# Nanobody variants against a Chloroflexia glutaredoxin family protein

Target sequence: MPNMQSKPILYTQADCAESAKVRSWLTDHGIDFTERDASADVEAAQTLAATGTFATPLLVTEKTKVLGFRPEALEVALQLSG

Starting nanobody: QVQLVESGGGLVQAGGSLKVSCAASGRTLSGFDMAWFRQAPGKEREFVSGIFRSGMIVYADSVKGRFTISRDNTKNTVSLQMDSLKPEDTAVYYCAAIYYDDDDEYSRRILEYWGQGTQVTVSS

Backbone model:
Amino acid sequence: MPNMQSKPILYTQADCAESAKVRSWLTDHGIDFTERDASADVEAAQTLAATGTFATPLLVTEKTKVLGFRPEALEVALQLSG
Amino acid sequence: QVQLVESGGGLVQAGGSLKVSCAASGRTLSGFDMAWFRQAPGKEREFVSGIFRSGMIVYADSVKGRFTISRDNTKNTVSLQMDSLKPEDTAVYYCAAIYYDDDDEYSRRILEYWGQGTQVTVSS
């Protein structure tokens, strides 16, 4: 059976250096992801807040959430192993 | 480094109004994303309203049009004006402040500060 996992979603805000770091890291690692700007999209901000935090950047996968620029945690969450 | 103290909770009849405030000490709040969450007995904590450091304001659908979030830089506070209150609004209201430690030579941290909460009770 094929695995029907959805793409990771990155919640960001404008003028946020931490958000920019995660975006660049994902792009450099060739990760296919959806970005939602919580500072410009009310529905994205509501969805972010429903996770129990108002903080960005938040990377959401089917298994877990990674808050902030934490490369080791991002690697684990995205199952990036050598 | 930042302490948050909520105040202004109390008992009010349905249809009434109440203002809760979140006072900060240690740092100015102008560089923080701020949010109000609430938790009723037997329920999970839920988002009420937030204000990003950019100034963008967000409301949960259940409070939109009735609640107003604001910031007072003179008093270093964030407030939530609650009008047309309903019994369903009964909860402990918590203030949260989010700060990014931007010391690039060390592990970056997202610092979440929470107040102790203030009880709002809306009677029928």

The site spanned the target's loop from Gln13 to Cys16, nearby Glu18 and Lys21, and the stretches Ala38 to Ala49, Gly52 to Pro57 and Leu67 to Pro71. The binder met it with its three CDR loops and several framework residues, numbered here sequentially rather than by an antibody scheme.

All structures and binding effects were computed, and only experiments could confirm them. Each variant was built on and compared with the reference, the best design up to that point.

## Variant 1

The swaps were alanine 35 to glycine in CDR1, and tyrosine 100 to aspartate and isoleucine 110 to valine in CDR3. These residues had touched target Phe54, Thr56 and Leu67 respectively, the tyrosine through hydrogen bonds. Predicted binding dropped. Val110 kept its contact, but Gly35 lost target Phe54, and Asp100 traded target Thr56 for Cys16 and the backbone of Ala17 and Glu18. The shorter side chains probably left gaps.

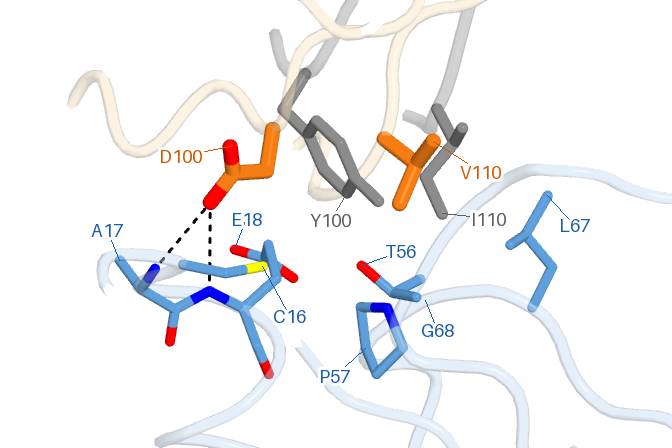
Tyrosine 100 to aspartate and isoleucine 110 to valine near target Thr56 and Leu67, with old side chains gray, new ones orange and target residues blue. Each close-up shows one of several predicted models, with close polar atoms joined by dashes; only those that persist from model to model count as bonds in the text.

## Variant 2

Here tyrosine 59 to leucine in CDR2 and tyrosine 100 to tryptophan were examined. Tyr59 had bonded to target Gln46 through its own backbone. Modelled binding was greatly diminished. Leu59 preserved that bond, whereas Trp100 gave up target Thr56 and only grazed Cys16, suggesting that a larger ring could not replace the tyrosine.

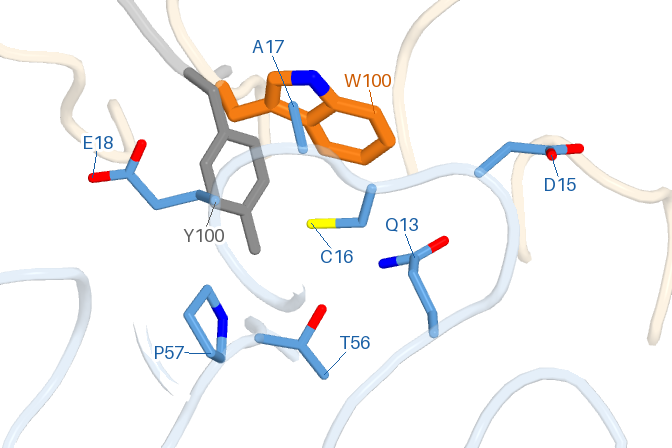
Tyrosine 100 to tryptophan near target Cys16 and Thr56.

## Variant 3

CDR2 received glycine 50 to arginine, phenylalanine 52 to methionine and tyrosine 59 to phenylalanine. Gly50 had brushed target Phe54, while Phe52 lay against target Gln13, Ala38, Ser39, Ala45 and Phe54. In silico, this looked like a severe downgrade. No reliable binding geometry emerged, so crowding by the arginine and loss of the ring at 52 remained conjectures.

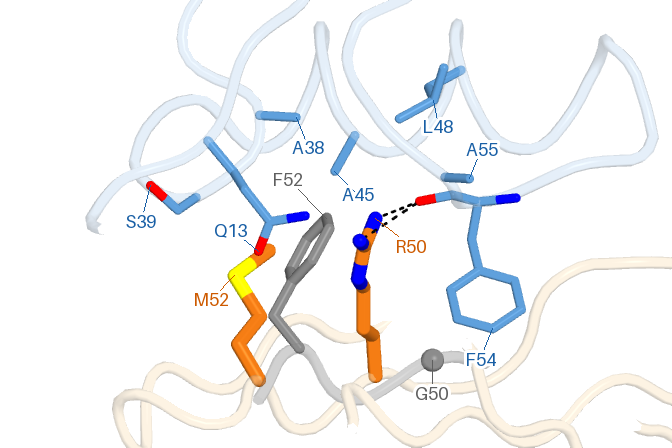
Phenylalanine 52 to methionine and glycine 50 to arginine near target Ala45 and Phe54.

## Variant 4

This variant combined serine 54 to asparagine in CDR2 with arginine 108 to threonine and arginine 109 to glycine in CDR3. Ser54 had grazed target Ser39, Arg108 sat near target Lys21, and Arg109 had no stable partner. The binder was predicted to bind more strongly and became the reference. Asn54 still grazed target Ser39, Thr108 brushed target Glu18, Gly68 and Phe69, and the Gly109 backbone bonded to target Glu18. Separating two positive charges and loosening the loop may both have helped.

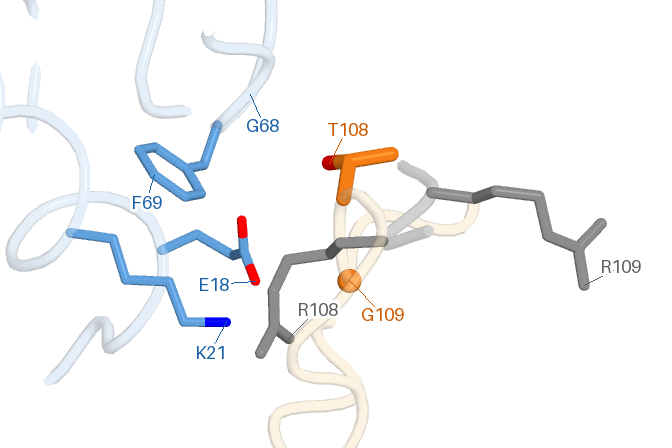
Arginine 108 to threonine and arginine 109 to glycine near target Glu18 and Lys21.

## Variant 5

Next came asparagine 54 to methionine, tyrosine 100 to asparagine and glycine 109 to leucine. Tyr100 now bonded to both target Gln13 and Thr56, and Gly109 to target Glu18. The variant showed poorer computed binding, and the reference stood. Met54 merely brushed target Asp15, and the hydrogen bonds at 100 and 109 vanished. Asparagine was probably too short to reach the tyrosine's partners.

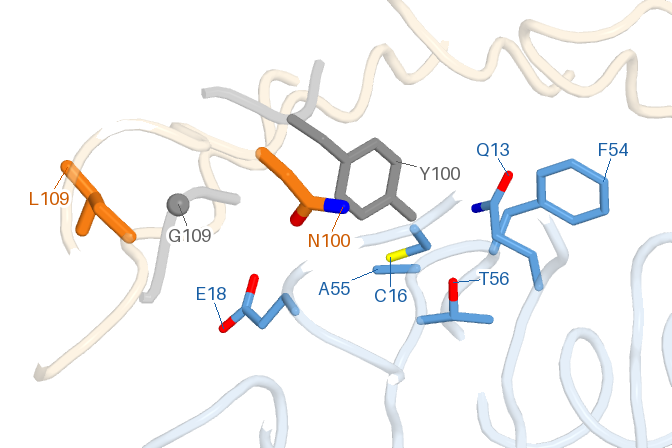
Tyrosine 100 to asparagine and glycine 109 to leucine near target Gln13, Glu18 and Thr56.

## Variant 6

CDR1 took aspartate 33 to serine, and CDR3 took aspartate 102 to alanine and glutamate 112 to arginine. Asp33 had bonded to target Gln13 and Glu112 to target Thr53, while Asp102 skimmed target Ala17. Following these swaps, predicted binding was sharply reduced. Both bonds disappeared and the binder shifted, with Arg112 reaching the target's Gly52 backbone. The two carboxylates may have held it in register.

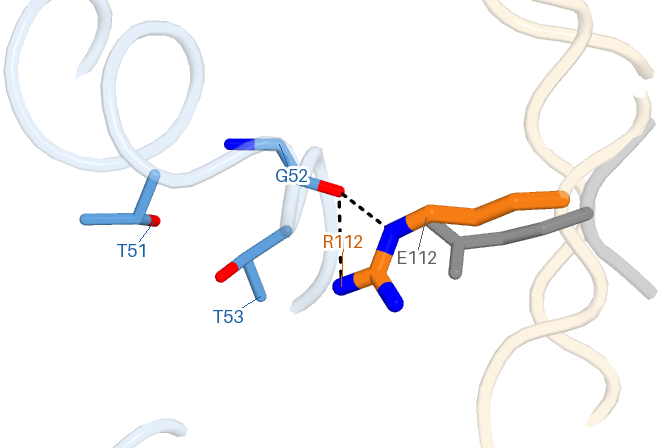
Glutamate 112 to arginine near target Gly52 and Thr53, with the old binder overlaid on the new pose.

## Variant 7

Tyrosine 100 to leucine and glutamate 112 to threonine replaced the hydrogen-bond partners of target Gln13, Thr56 and Thr53. Expected binding dropped steeply. Leu100 rested only on target Cys16, and Thr112 found no lasting partner. Leucine has no polar tip, and threonine likely lacked the reach.

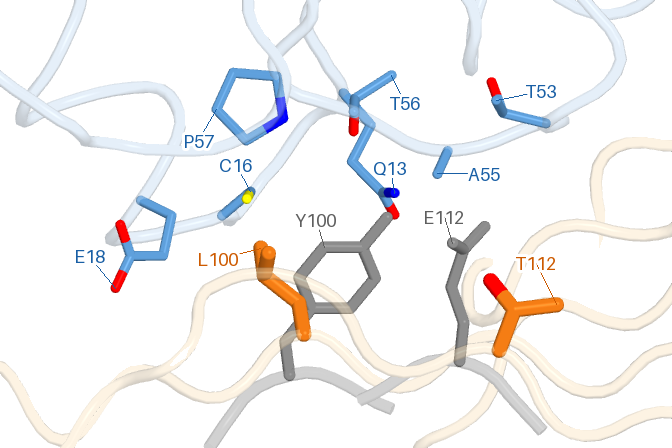
Tyrosine 100 to leucine and glutamate 112 to threonine near target Cys16, Thr53 and Thr56.

## Variant 8

Aspartate 33 to tyrosine, phenylalanine 52 to tyrosine and isoleucine 98 to leucine in CDR3 were examined together. All three original residues had touched target Phe54. Computed binding was greatly diminished. Without a dependable model of the complex, overcrowding around that ring was only a possible explanation.

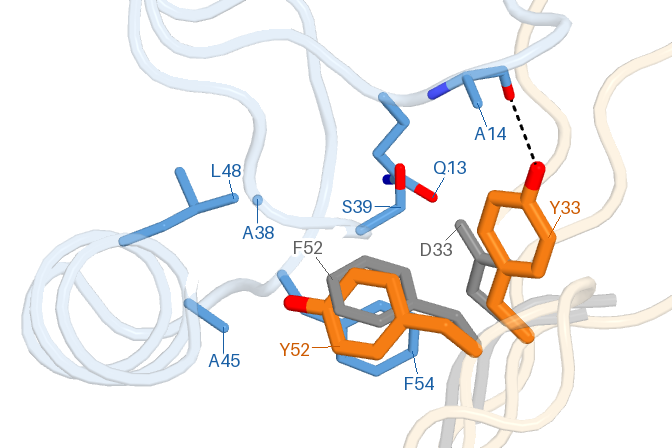
Phenylalanine 52 and aspartate 33 to tyrosine near target Gln13 and Phe54.

## Variant 9

The swaps were asparagine 54 to leucine, valine 58 to isoleucine and tyrosine 100 to phenylalanine. Asn54 had skimmed target Ser39, Val58 in CDR2 lay on target Ala45, and Tyr100 bridged target Gln13 and Thr56. The calculation pointed to a major downgrade. Leu54 gained target Ala14 and Asp15, and Ile58 added target Phe54, but Phe100 moved to target Glu18, Pro57 and Gly68. Extra packing apparently could not compensate for lost hydrogen bonds, including those of the tyrosine hydroxyl.

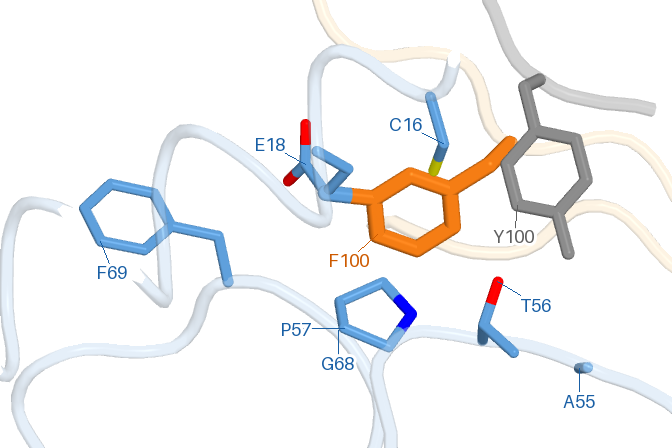
Tyrosine 100 to phenylalanine near target Glu18, Thr56 and Pro57.

## Variant 10

Aspartate 102 to arginine and glutamate 112 to histidine altered a light contact with target Ala17 and the bond to target Thr53. The binder was predicted to bind far less strongly. Arg102 found no partner, and His112 only brushed target Thr53 and Ala55. Binder Tyr59 and Asp61 also released target Gln46, suggesting a wider disturbance.

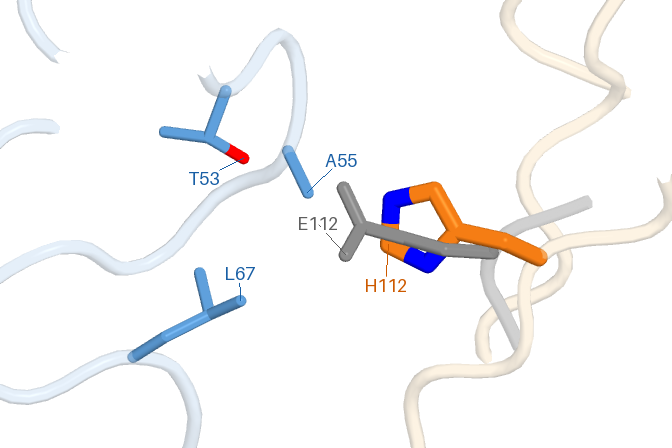
Glutamate 112 to histidine near target Thr53 and Ala55.

## Variant 11

CDR3 received aspartate 104 to serine, serine 107 to glutamate and isoleucine 110 to leucine. Asp104 had made a backbone bond to target Lys21, Ser107 grazed target Glu18, and Ile110 lay on target Leu67. The variant showed better predicted binding and became the reference. Ser104 had no steady partner, but Glu107 met target Pro71 and Leu110 covered both target Ala55 and Leu67. Binder Thr108 gained bonds to target Glu18 and the Phe69 backbone, so the whole loop may have seated better.

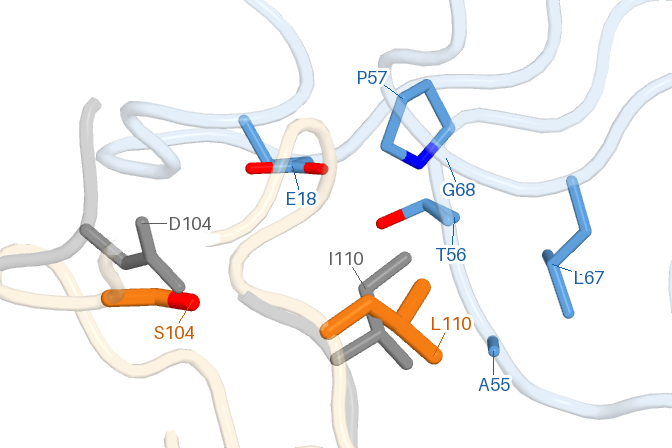
Isoleucine 110 to leucine and aspartate 104 to serine, with target Glu18, Ala55 and Leu67.

## Variant 12

Asparagine 54 to tyrosine and glutamate 112 to valine replaced the residues facing target Ser39 and Thr53. Afterwards, modelled binding was reduced, and the reference stood. Tyr54 settled against target Ser39, but Val112 only skimmed target Ala55. The lost hydrogen bond plausibly outweighed the new packing.

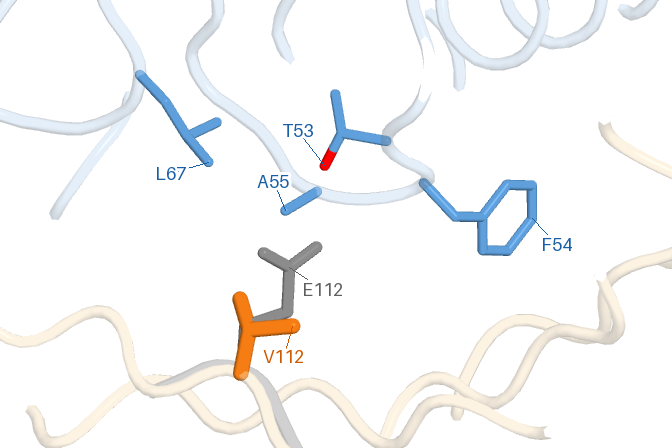
Glutamate 112 to valine near target Thr53 and Ala55.

## Variant 13

Methionine 56 to phenylalanine in CDR2 accompanied leucine 111 to arginine in CDR3. Met56 had covered target Ser39, Ala40 and Val42, while Leu111 had no stable contact. Predicted binding rose, making this the reference. Phe56 kept those partners and added target Asp41, and binder Arg53 gained a bond to target Gln13. A flat ring may suit this loop surface, although Arg111, which made no steady contact, could have contributed indirectly.

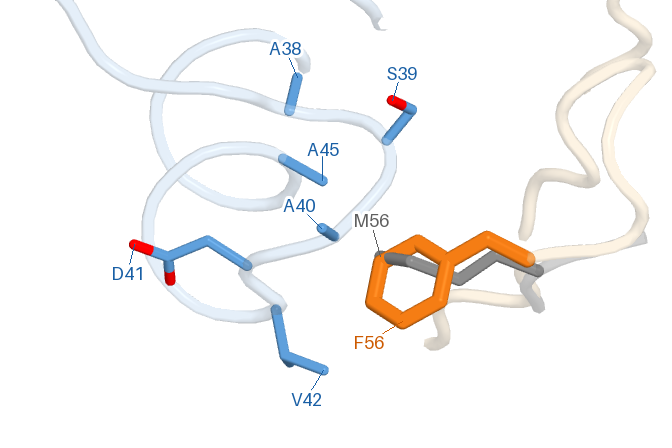
Methionine 56 to phenylalanine beside target Ser39, Ala40, Asp41 and Val42.

## Variant 14

Here threonine 108 to serine and glutamate 112 to phenylalanine were examined. Thr108 had bonded to target Glu18 and Phe69 and touched Arg70, and Glu112 held target Thr53. Computed binding was diminished, leaving the reference unchanged. Ser108 kept both bonds but lost target Arg70. Phe112 moved onto target Ala55 and Leu67, while binder framework residues Phe37 and Arg45 released target Gly52, probably the greater cost.

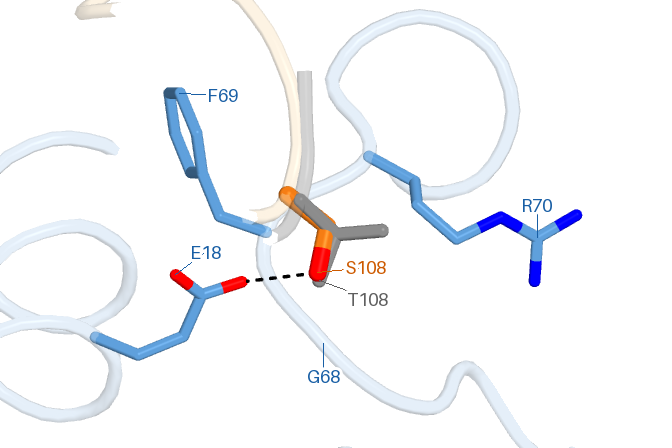
Threonine 108 to serine near target Glu18, Phe69 and Arg70.

## Variant 15

The swaps were phenylalanine 56 to proline, glutamate 107 to aspartate and threonine 108 to phenylalanine. Phe56 had covered target Ser39 to Val42, Glu107 brushed target Lys21 and Phe69, and Thr108 bonded to target Glu18 and Phe69. In silico, this looked like a large downgrade. Pro56 retained only target Ser39, and neither CDR3 replacement held a contact. Proline may have distorted CDR2, while phenylalanine lacked threonine's hydroxyl.

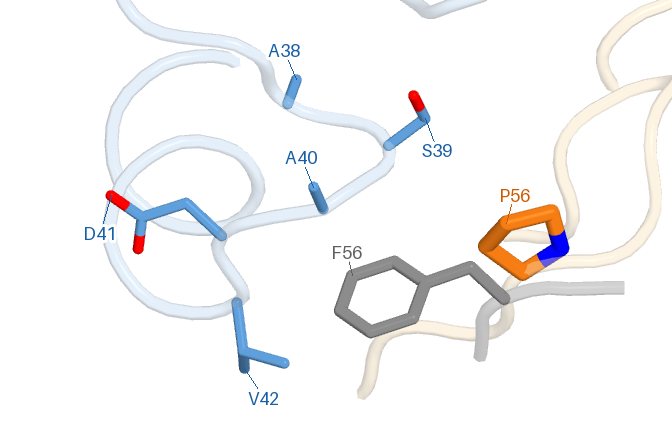
Phenylalanine 56 to proline beside target Ser39 to Val42.

## Variant 16

Serine 104 to aspartate came with leucine 110 to phenylalanine. The Ser104 backbone had by now bonded to target Lys21, and Leu110 lay on target Ala55 and Leu67. The binder was expected to bind less strongly. Asp104 lost its bond, and although Phe110 kept both partners, binder Thr108 lost its bonds to target Glu18 and Phe69. Either swap could have unseated the loop.

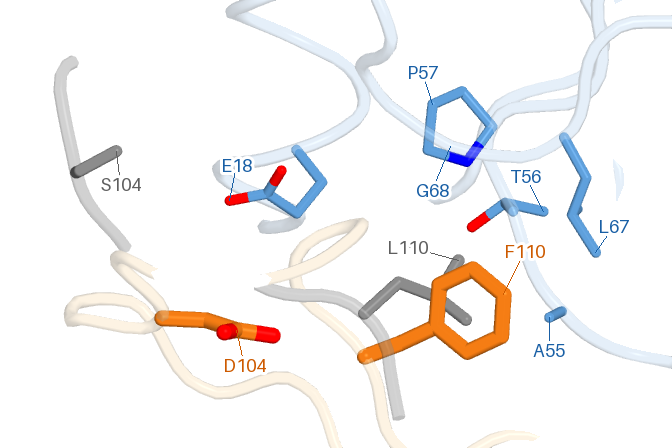
Leucine 110 to phenylalanine and serine 104 to aspartate, with target Glu18, Ala55 and Leu67.

## Variant 17

Tyrosine 100 to leucine, glycine 109 to lysine and glutamate 112 to aspartate replaced residues bonded to target Gln13 and Thr56, Glu18, and Thr53 respectively. The variant showed much poorer predicted binding. Leu100 touched only target Glu18, and the other two had no steady partner. Aspartate kept the charge without the bond, suggesting that length mattered at 112.

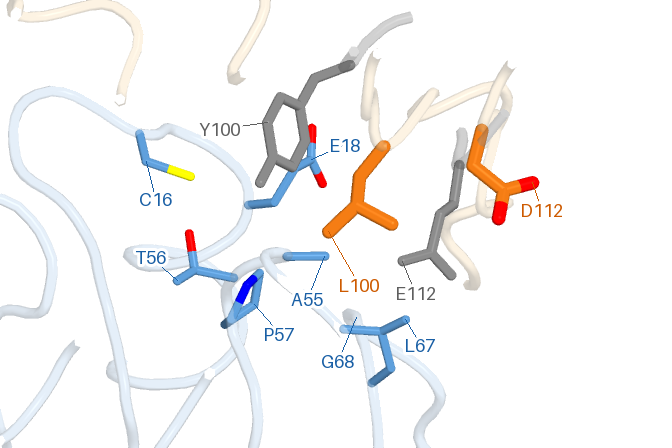
Tyrosine 100 to leucine and glutamate 112 to aspartate near target Glu18, Thr56 and Leu67.

## The resulting design

Variant 13 was the best overall, carrying the swaps from variants 4, 11 and 13. Its interface was modelled with confidence, and its predicted binding far exceeded that of the starting nanobody.

Final sequence: QVQLVESGGGLVQAGGSLKVSCAASGRTLSGFDMAWFRQAPGKEREFVSGIFRNGFIVYADSVKGRFTISRDNTKNTVSLQMDSLKPEDTAVYYCAAIYYDDDSEYETGLREYWGQGTQVTVSS

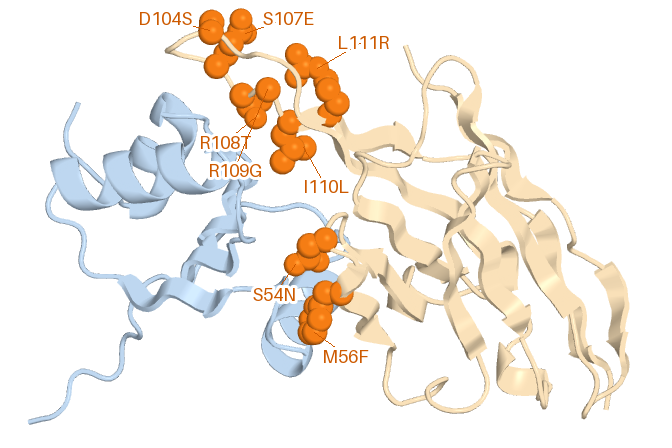
The final complex, with the target pale blue, the binder pale orange and side chains that differ from the start as orange spheres.

## What the predictions favored

Because swaps always came in groups, these preferences were inferences. The predictions favored two polar anchors in CDR3: a tyrosine at 100, whose ring and hydroxyl engaged target Gln13 and Thr56, and a glutamate at 112, long enough to reach target Thr53. Every variant replacing either fared worse.

Around target Phe54, they favored retaining binder Ala35, Phe47, Phe52 and Ile98, with Asp33 bonding to target Gln13. Elsewhere they favored phenylalanine at 56 over target Ser39 to Val42, threonine at 108 and glycine at 109 beside target Glu18 and Phe69, and leucine at 110 on target Ala55 and Leu67.

They argued against positive charge at 108 near target Lys21, large side chains at 108 and 109, added bulk around target Phe54, and exchanging the anchoring hydrogen bonds for hydrophobic contact.